The target is a regulatory GntR family protein from Victivallis.

Target sequence: MLDELVHKPVRKKAVYDRMLNEIRQAIRSGQLPPRSRILSEPELCERYCISRVSVRTALAKLEKDGLIVKKNGLGSFVCDPADPAFSPAQELNDVAINLTEMNFNVSWYYTKIYQAAAATAPQCRVKLSLVSEISAALLKPNHWKGLLALNTDENAELEAIARQGIEVILFNRISHHPDLASVYVDYYEESLRAVRSLRERGCRKIALITPNDGTSSSVARIGGYLKAVDRSFPEPELFCSLVQDRPDAEYTAVITEYLKSHRPDAVYIPFGAHFLPFAAAAHQLNIRIPEDMAVISFDDIGEMRNFCGFPFGYVKMPLAQMAEDAIRYLSEKIIRRNAVPVLKRRYPATLEFSN

Starting minibinder sequence: MSKEPLEKMAQIQKEFLKAYREVEKIEDKEEGIAVADKFLKIVVKKVDLDSEDLLRELAGFYKRLLLEILGGNQEAVNALSRDEVIAKIKKLM

Predicted complex (target, then binder):
Amino acid sequence: MLDELVHKPVRKKAVYDRMLNEIRQAIRSGQLPPRSRILSEPELCERYCISRVSVRTALAKLEKDGLIVKKNGLGSFVCDPADPAFSPAQELNDVAINLTEMNFNVSWYYTKIYQAAAATAPQCRVKLSLVSEISAALLKPNHWKGLLALNTDENAELEAIARQGIEVILFNRISHHPDLASVYVDYYEESLRAVRSLRERGCRKIALITPNDGTSSSVARIGGYLKAVDRSFPEPELFCSLVQDRPDAEYTAVITEYLKSHRPDAVYIPFGAHFLPFAAAAHQLNIRIPEDMAVISFDDIGEMRNFCGFPFGYVKMPLAQMAEDAIRYLSEKIIRRNAVPVLKRRYPATLEFSN
Amino acid sequence: MSKEPLEKMAQIQKEFLKAYREVEKIEDKEEGIAVADKFLKIVVKKVDLDSEDLLRELAGFYKRLLLEILGGNQEAVNALSRDEVIAKIKKLM
């Protein structure tokens, strides 16, 4: 008896149900056409003589059912599936992507990643937003649900972000932390394979042209080279060391001086940022590629291949697929949490030649 | 442009290549780590490490030696951050 009295709806529920049904029928009949504004909360309260809480509940249910969309400051509007501005509201999960300052010589790498991630995001209920830095103090879980982290190894800051409940995936960095996902190419094995291909083509003096900044990717790429040119190789110590964060003209000058003093028959360039400075140095010295010097770049330079004027080898990573998979992973992980295992996926690259 | 930073980098590279070829021959991990640590001591003694660029490069070479010692175990090497290696180098200075 007491339980029935507590749960028996009164006249307010009957009016609430009638209001819902009248609005549904007005939409279905076309009395409220697509994209039209429906009565405001105060107007609905007055018309149906019910509380504002009840009106808000009813509007929330109409929104959940895909019949109306709320536009902050403007009111509630009838959905129009043919018009994206009036499509049924879906909760979009805010995902950060950090884009560091981009060098022109590597802009193609970041553009491929961003374009694929941005194209995938709307298919997955993800709102992808650029951030300038990765910081647990700035990335709070009340707003951010995921992070696609570029150009960083796993570290305490990423672990702190993950502990706050933000889903984190590293791009092109290996992670062994249980809470940090990763999609990556094995830079050591791909560098080893690339330099071995030069040996297989008969190159004997293979120079490495690179900075070494102590990152895992730098360590791995240099390591692959050193393994490929082991003690059985006649000239294993051809290493043109560059200093990070210098103007392209300085790189060109350093590489030019190196090539005057050392004449390798092949060059391995682990970082695409140094390919154009190398090409400028080779041009200044009248070096014919591949006739005088074979070249492999670790990175694809995108459409610049069509304008470089000589054939060269490059390691092509499946960046678009990796970015798509990363966004789909974050979307599913945000929704399903512990039901989705933390992703750790290695992708093969291909060794390609421009001709 | 000054040639002094390039000469310092060439000295570091030369010492690294000596240590790397020694590490390749060593199967015992403790012995390999001792070679990597000796490499840092040699460079600190021979080279004036007066810029963050030089410290970062030296840290990168040290981590490359560790990767070879640990049989390509990138997880173990990545657990030691670049900043931790730089702190180790600064203690030797």
């Amino acid at each position: 008896m007491l339980d029935e009295l507590v749960h028996k709806p009164v006249r307010k529920k009957a009016v609430y149900d009638r209001m819902l049904n009248e609005i549904r029928q007005a939409i279905r009949s076309g009395q409220l056409p697509p994209r039209s504004r429906i009565l405001s909360e105060p107007e609905l309260c007055e018309r149906y003589c019910i509380s504002r809480v009840s009106v808000r509940t009813a509007l929330a249910k109409l929104e959940k059912d895909g019949l109306i969309v709320k536009k902050n400051g403007l009111g509630s509007f009838v959905c129009d599936p043919a018009d994206p501005a009036f499509s049924p509201a879906q909760e979009l999960n805010d995902v950060a992507i950090n884009l560091t300052e981009m060098n022109f010589n590597v802009s193609w790498y970041y553009t491929k990643i961003y374009q694929a991630a941005a194209a995938t995001a709307p298919q997955c209920r993800v709102k992808l937003s650029l951030v300038s830095e990765i910081s647990a103090a700035l990335l709070k879980p009340n707003h951010w649900k995921g992070l696609l982290a570029l150009n960083t190894d796993e570290n305490a800051e990423l672990e702190a972000i993950a502990r706050q409940g933000i889903e984190v995936i590293l791009f092109n960095r290996i992670s062994h932390h249980p809470d940090l996902a990763s999609v990556y190419v094995d830079y050591y094995e791909e560098s080893l394979r690339a330099v071995r291909s030069l040996r297989e083509r008969g190159c004997r003096k293979i120079a490495l042209i690179t900075p070494n900044d102590g990152t895992s990717s730098s360590v791995a790429r240099i390591g692959g080279y050193l393994k490929a040119v082991d003690r059985s190789f006649p000239e294993p110590e051809l290493f043109c060391s560059l200093v990070q964060d210098r103007p392209d003209a300085e790189y060109t000058a350093v590489i030019t001086e190196y090539l005057k003093s050392h004449r390798p028959d092949a060059v391995y360039i682990p970082f695409g940022a140094h390919f154009l400075p190398f090409a400028a140095a080779a041009h200044q010295l009248n070096i014919r590629i591949p006739e005088d010097m074979a070249v492999i770049s670790f990175d694809d330079i995108g459409e610049m291949r069509n304008f470089c004027g000589f054939p060269f080898g490059y390691v092509k990573m499946p960046l678009a697929q990796m970015a798509e998979d990363a966004i789909r992973y974050l979307s599913e992980k945000i929704i399903r949490r512990n039901a989705v295992p933390v992703l750790k996926r290695r992708y093969p690259a291909t060794l390609e030649f421009s001709n | 442009m000054s040639k002094e930073p390039l000469e310092k980098m060439a000295q570091i590279q030369k010492e690294f290549l000596k240590a790397y070829r020694e590490v390749e021959k060593i199967e015992d991990k403790e012995e390999g780590i001792a070679v990597a640590d000796k490499f840092l001591k040699i460079v600190v003694k021979k080279v004036d490490l007066d810029s963050e660029d030089l410290l970062r490069e030296l840290a990168g070479f040290y981590k490359r030696l560790l990767l070879e010692i640990l049989g390509g175990n990138q997880e173990a090497v990545n657990a030691l951050s670049r900043d931790e290696v730089i702190a180790k180098i600064k203690k030797l200075m």

All structures, and all gains or losses in binding, are computed rather than measured.

## Candidate 1: position 64

The substitution is R to K at position 64, in binder helix 3. The starting design cannot be placed reliably on the target, so R64 has no assignable contacts. The calculation disfavors the change, and the starting design remains the parent, the best design so far. The lysine variant also lacks a dependable placement, leaving the result without a structural explanation.

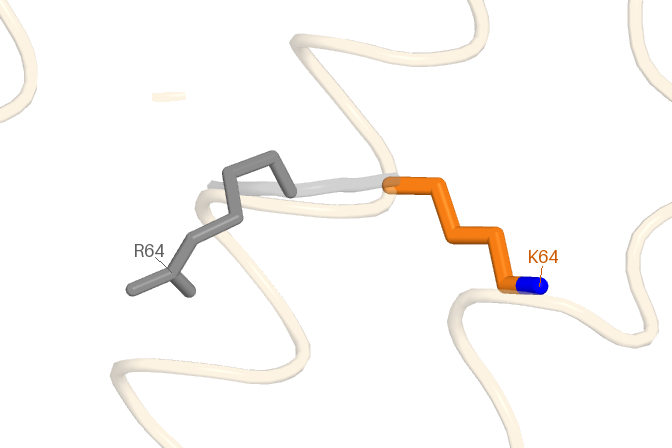
R to K at binder position 64, with the old binder overlaid on the new pose, the old side chain gray and the new one orange; target residues, blue in close-ups, are too distant to appear here. Each close-up shows one of several predicted models, with close polar atoms joined by dashes; the text follows the consensus of the predictions, so the two can differ.

## Candidate 2: position 60

This candidate changes G to L at position 60, also in helix 3, where the glycine's partners are likewise unknown. The modelled interaction gets weaker, and G60 stays. Leucine adds bulk where there was no side chain, but with neither design settling into a clear binding mode, crowding is only a conjecture.

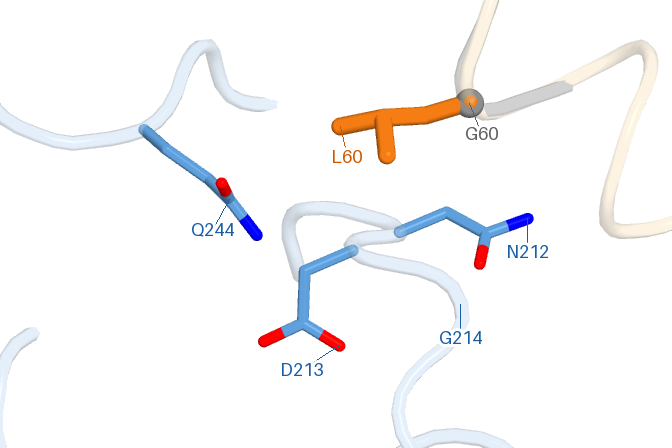
G to L at binder position 60, with the old binder overlaid on the new pose near target N212, D213, G214 and Q244.

## Candidate 3: position 57

E to F at position 57 replaces an acidic residue of helix 3, whose contacts are undefined in the parent, with an aromatic one. The modelled interaction gets much stronger, and this candidate becomes the parent.

The binder now has a defined position, in which its F57 lies against target N212 and S241 and forms a backbone hydrogen bond to N212. The ring may supply useful packing. Because target D213 is nearby, the gain could also come from removing a repulsive negative charge.

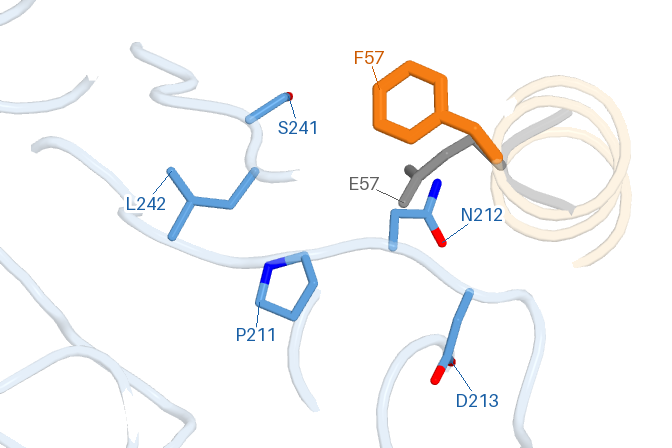
E to F at binder position 57, with target P211, N212, D213, S241 and L242.

## Candidate 4: position 57

F to N at position 57 exchanges the ring resting on target N212 and S241 for a small, neutral amide. The calculation favors this substitution, and N57 is carried forward.

Binder N57 keeps the backbone hydrogen bond to target N212 but gives up the ring's packing. Elsewhere, binder L6, E24 and Q74 gain contact with target V243, R231 and Y188, respectively. Binder M9 leaves target S241 and L242, and binder Y20 loses its hydrogen bond to target R231. The ring is thus dispensable. Since both neutral residues outperform glutamate, avoiding negative charge is a plausible common cause, and asparagine may suit this polar target loop better than phenylalanine does.

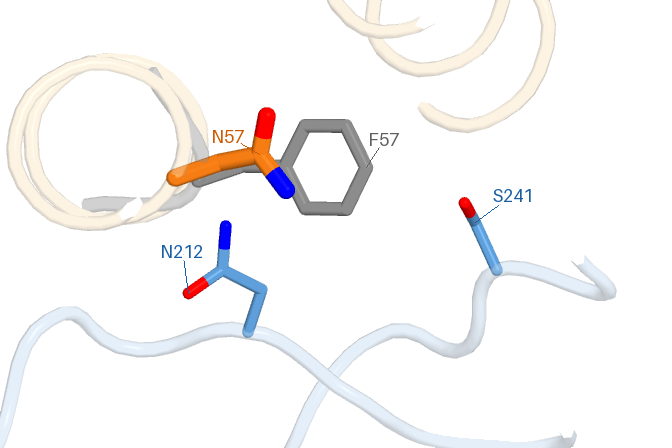
F to N at binder position 57, beside target N212 and S241.

## Candidate 5: position 5

Near the beginning of helix 1, P to L at position 5 replaces a proline that only grazes target V243. The modelled interaction becomes much weaker, so the parent keeps P5. The variant can no longer be positioned with confidence. So marginal a contact hardly explains the loss; proline's constrained backbone may instead help start the helix and orient its neighbors toward the target.

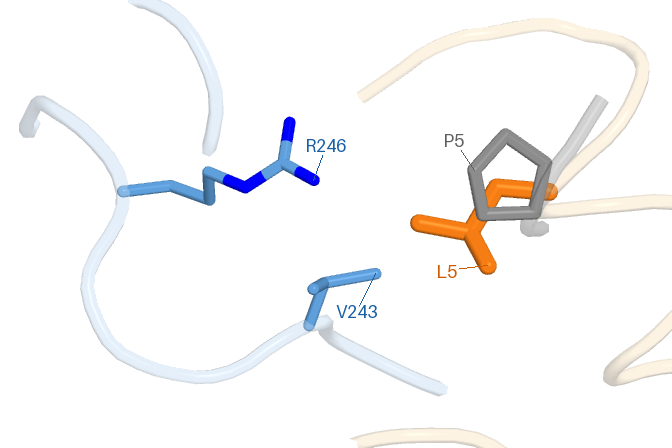
P to L at binder position 5, with the variant superposed on the parent's pose near target V243 and R246.

## Candidate 6: position 56

The substitution R to L at position 56 alters a helix 3 residue that leans against target D213. It is strongly disfavored by the calculation and is not retained.

Binder L56 makes only glancing contact with target N212 and D213. Packing is also lost between binder L6, E24 and K63 and target V243, R231 and V219, respectively, although E24 gains a salt bridge to R231. A long, positive side chain probably complements the acidic target loop better than a shorter hydrocarbon, and the distant changes suggest that the whole binder shifts.

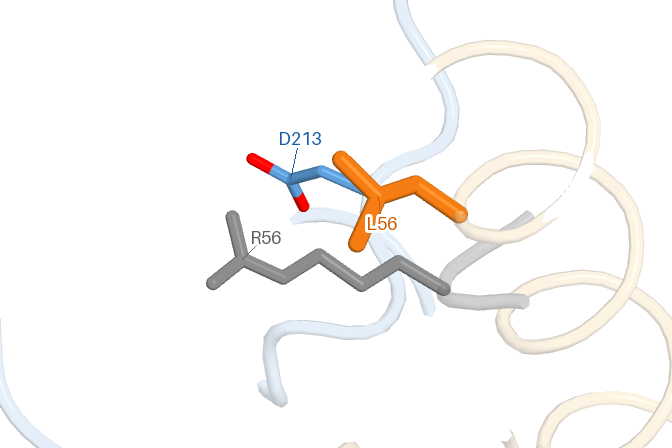
R to L at binder position 56, next to target D213.

## Candidate 7: position 83

In helix 5, D to E at position 83 lengthens an acidic residue that has no persistent partner on the target. The modelled interaction is essentially unchanged, and D83 remains. The glutamate finds no lasting partner either, though binder R64 gains contact with target V219. A change that conserves charge away from the interface presumably has little to disturb.

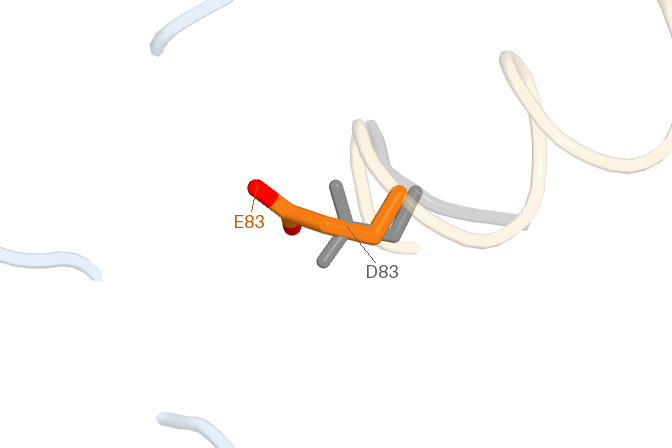
D to E at binder position 83, with no target residue near enough to show.

## Candidate 8: position 64

This candidate makes the substitution R to V at position 64. In the current parent, R64 contacts target G223 and L226 and hydrogen-bonds to the G223 backbone. The modelled interaction gets stronger, and the valine variant becomes the parent.

Binder V64 sits against V219 and I222 on a target helix, while binder E24 gains a salt bridge to target R231. A compact nonpolar side chain appears to fit this hydrophobic patch well enough to outweigh the lost hydrogen bond. That reading is compatible with the result for lysine, another long, charged residue, although lysine was tested in a different parent.

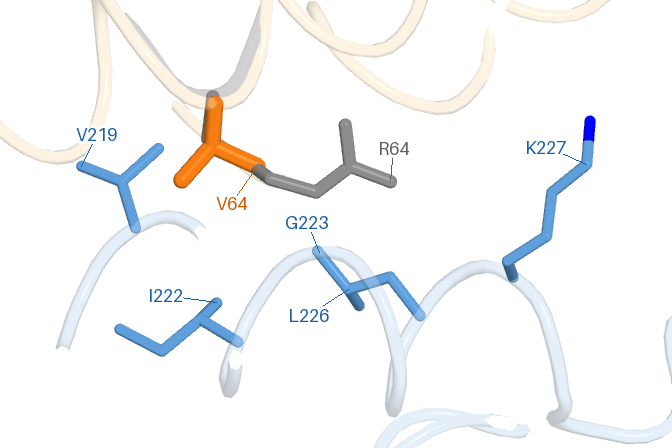
R to V at binder position 64, with target V219, I222, G223, L226 and K227.

## Candidate 9: position 21

R to H at position 21 changes a helix 1 arginine that touches target E235 and forms a salt bridge with target E237, but also lies near the positive target R231. The calculation shows no clear preference, and R21 is kept. Histidine only brushes target R231 and P234. Losing an attraction and a repulsion together may leave the balance even.

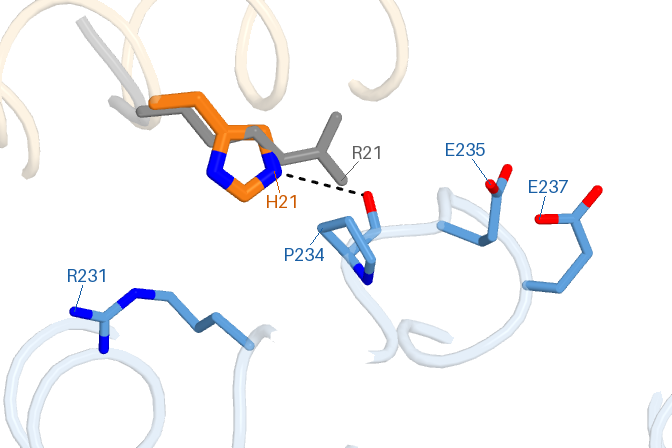
R to H at binder position 21, among target R231, P234, E235 and E237.

## Candidate 10: position 82

The substitution is R to K at position 82, in helix 5, where arginine hydrogen-bonds to the backbone of target D213 and rests on target G214. Predicted binding holds steady, and the parent stands. Lysine reproduces both contacts, suggesting that either long, positive hydrogen-bond donor can serve this loop.

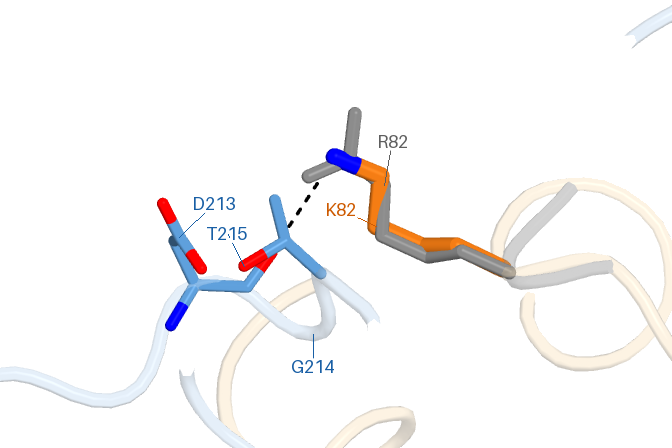
R to K at binder position 82, beside target D213, G214 and T215.

## Candidate 11: position 79

In helix 4, A to G at position 79 removes the methyl group of a residue that contacts target H176. The modelled interaction stays about as strong, and A79 is retained. Glycine scarcely reaches H176, but binder E75 gains a salt bridge to target K344, and binder N78 a hydrogen bond to the backbone of target I174. These may offset the reduced packing.

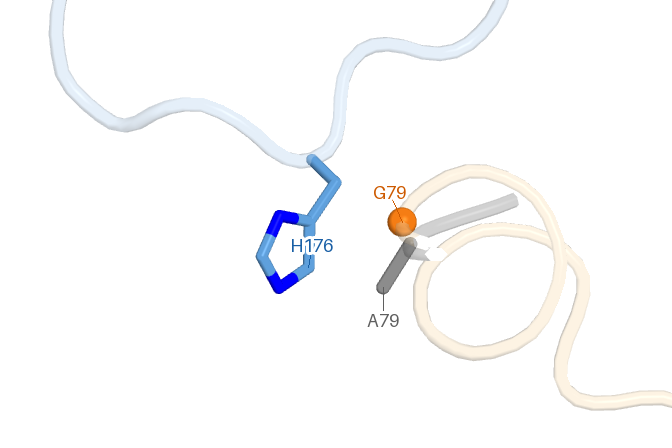
A to G at binder position 79, next to target H176.

## Candidate 12: position 78

N to S at position 78 shortens a polar helix 4 residue that lightly touches target E154, I174 and S216. The change is neutral in the calculation and is not adopted. Binder S78 hydrogen-bonds to target E154, and binder E75 comes against target I174. The new bond may bring little net benefit because water can satisfy the same groups.

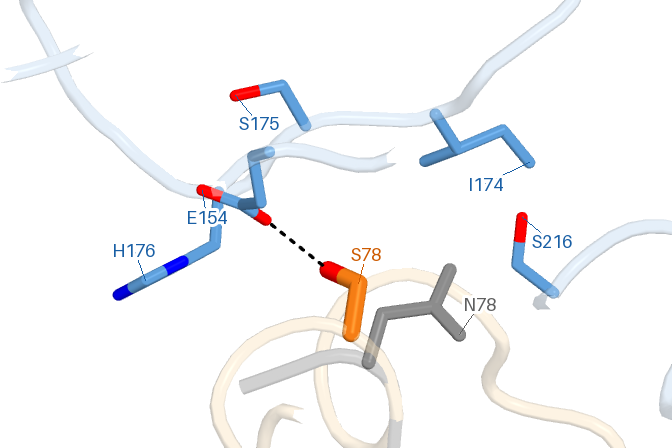
N to S at binder position 78, with target E154, I174, S175, H176 and S216.

## Candidate 13: position 17

This candidate changes L to N at position 17, where the helix 1 leucine lies against target E237. There is no appreciable shift in the modelled interaction, and L17 stays. Asparagine makes no sustained target contact, and binder E24 loses its packing against target R231. Leucine's contact with a charged loop residue probably contributes little.

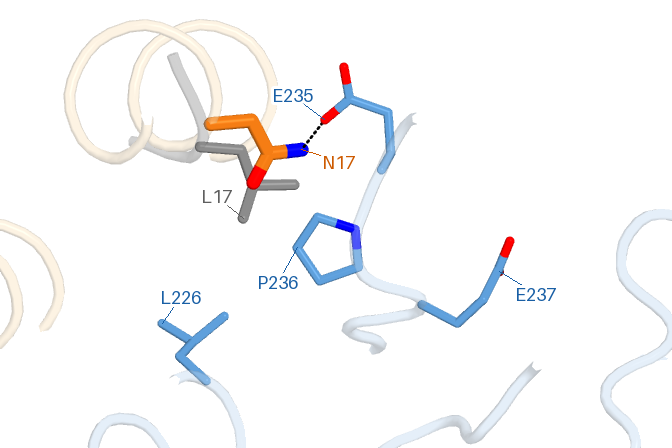
L to N at binder position 17, with target L226, E235, P236 and E237.

## Candidate 14: position 21

R to K at position 21 preserves the charge of the arginine that pairs with target E237, contacts target E235 and approaches target R231. The calculation rates the two designs about equally, so the parent is kept. Lysine has only a faint contact with target R231. As with histidine, the salt bridge disappears at no evident cost, implying that this position adds little overall.

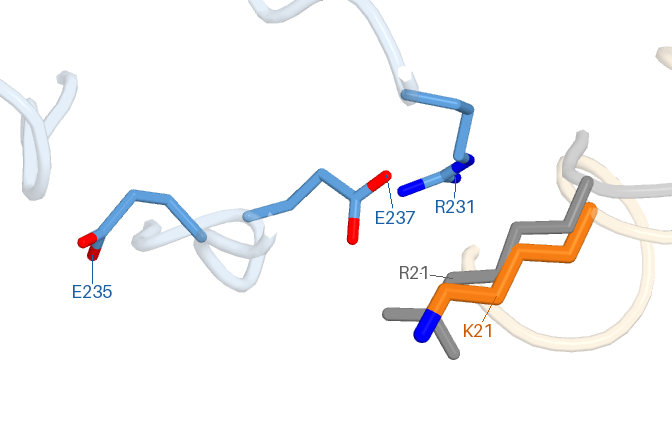
R to K at binder position 21, near target R231, E235 and E237.

## Candidate 15: position 6

In helix 1, L to M at position 6 replaces a leucine nestled against target V243 and V254. The modelled interaction is comparable to the parent's, and L6 remains. Methionine keeps the contact with V254 but not V243, so a flexible hydrophobic residue of similar size seems adequate here.

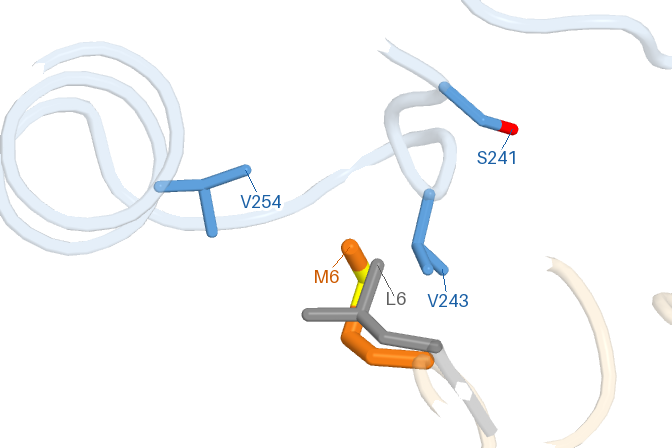
L to M at binder position 6, with target S241, V243 and V254.

## The best design and what the predictions favor

The best design is candidate 8, which differs from the start by E to N at position 57 and R to V at position 64. Its modelled interaction is much stronger than the starting design's, and its interface is predicted with confidence.

Final sequence: MSKEPLEKMAQIQKEFLKAYREVEKIEDKEEGIAVADKFLKIVVKKVDLDSEDLLRNLAGFYKVLLLEILGGNQEAVNALSRDEVIAKIKKLM

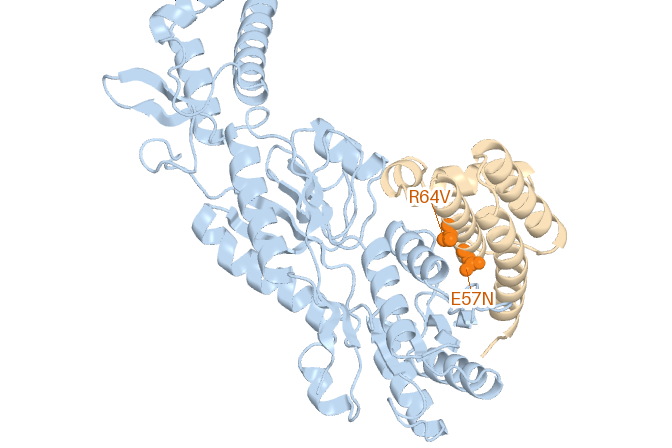
The whole final complex, with the target pale blue, the binder pale orange and the substituted binder side chains N57 and V64 as orange spheres.

At the target loop from N212 to G214, the predictions favor a neutral residue at binder position 57, with asparagine the best of those tried, supported by arginine at 56 and arginine or lysine at 82. Against target V219 and I222, they favor a compact hydrophobic residue such as valine at binder position 64. In helix 1, they prefer proline at 5 and accept leucine or methionine at 6, facing target V254.

Other modelled contacts were not tested by substitution. Binder Q13 and F61 meet target F239, binder F16 and Y20 cover target L226, and binder L67 and Q74 contact target Y188. Binder E24 and E68 form salt bridges with target R231 and K227, respectively.

Binder positions 17, 21, 78, 79 and 83 tolerate the substitutions tried, with no predicted gain. The calculation argues most strongly against glutamate at 57 and leucine at 5 or 56. It also disfavors leucine at 60 and lysine at 64, though both were assessed only in a design with no reliable placement on the target.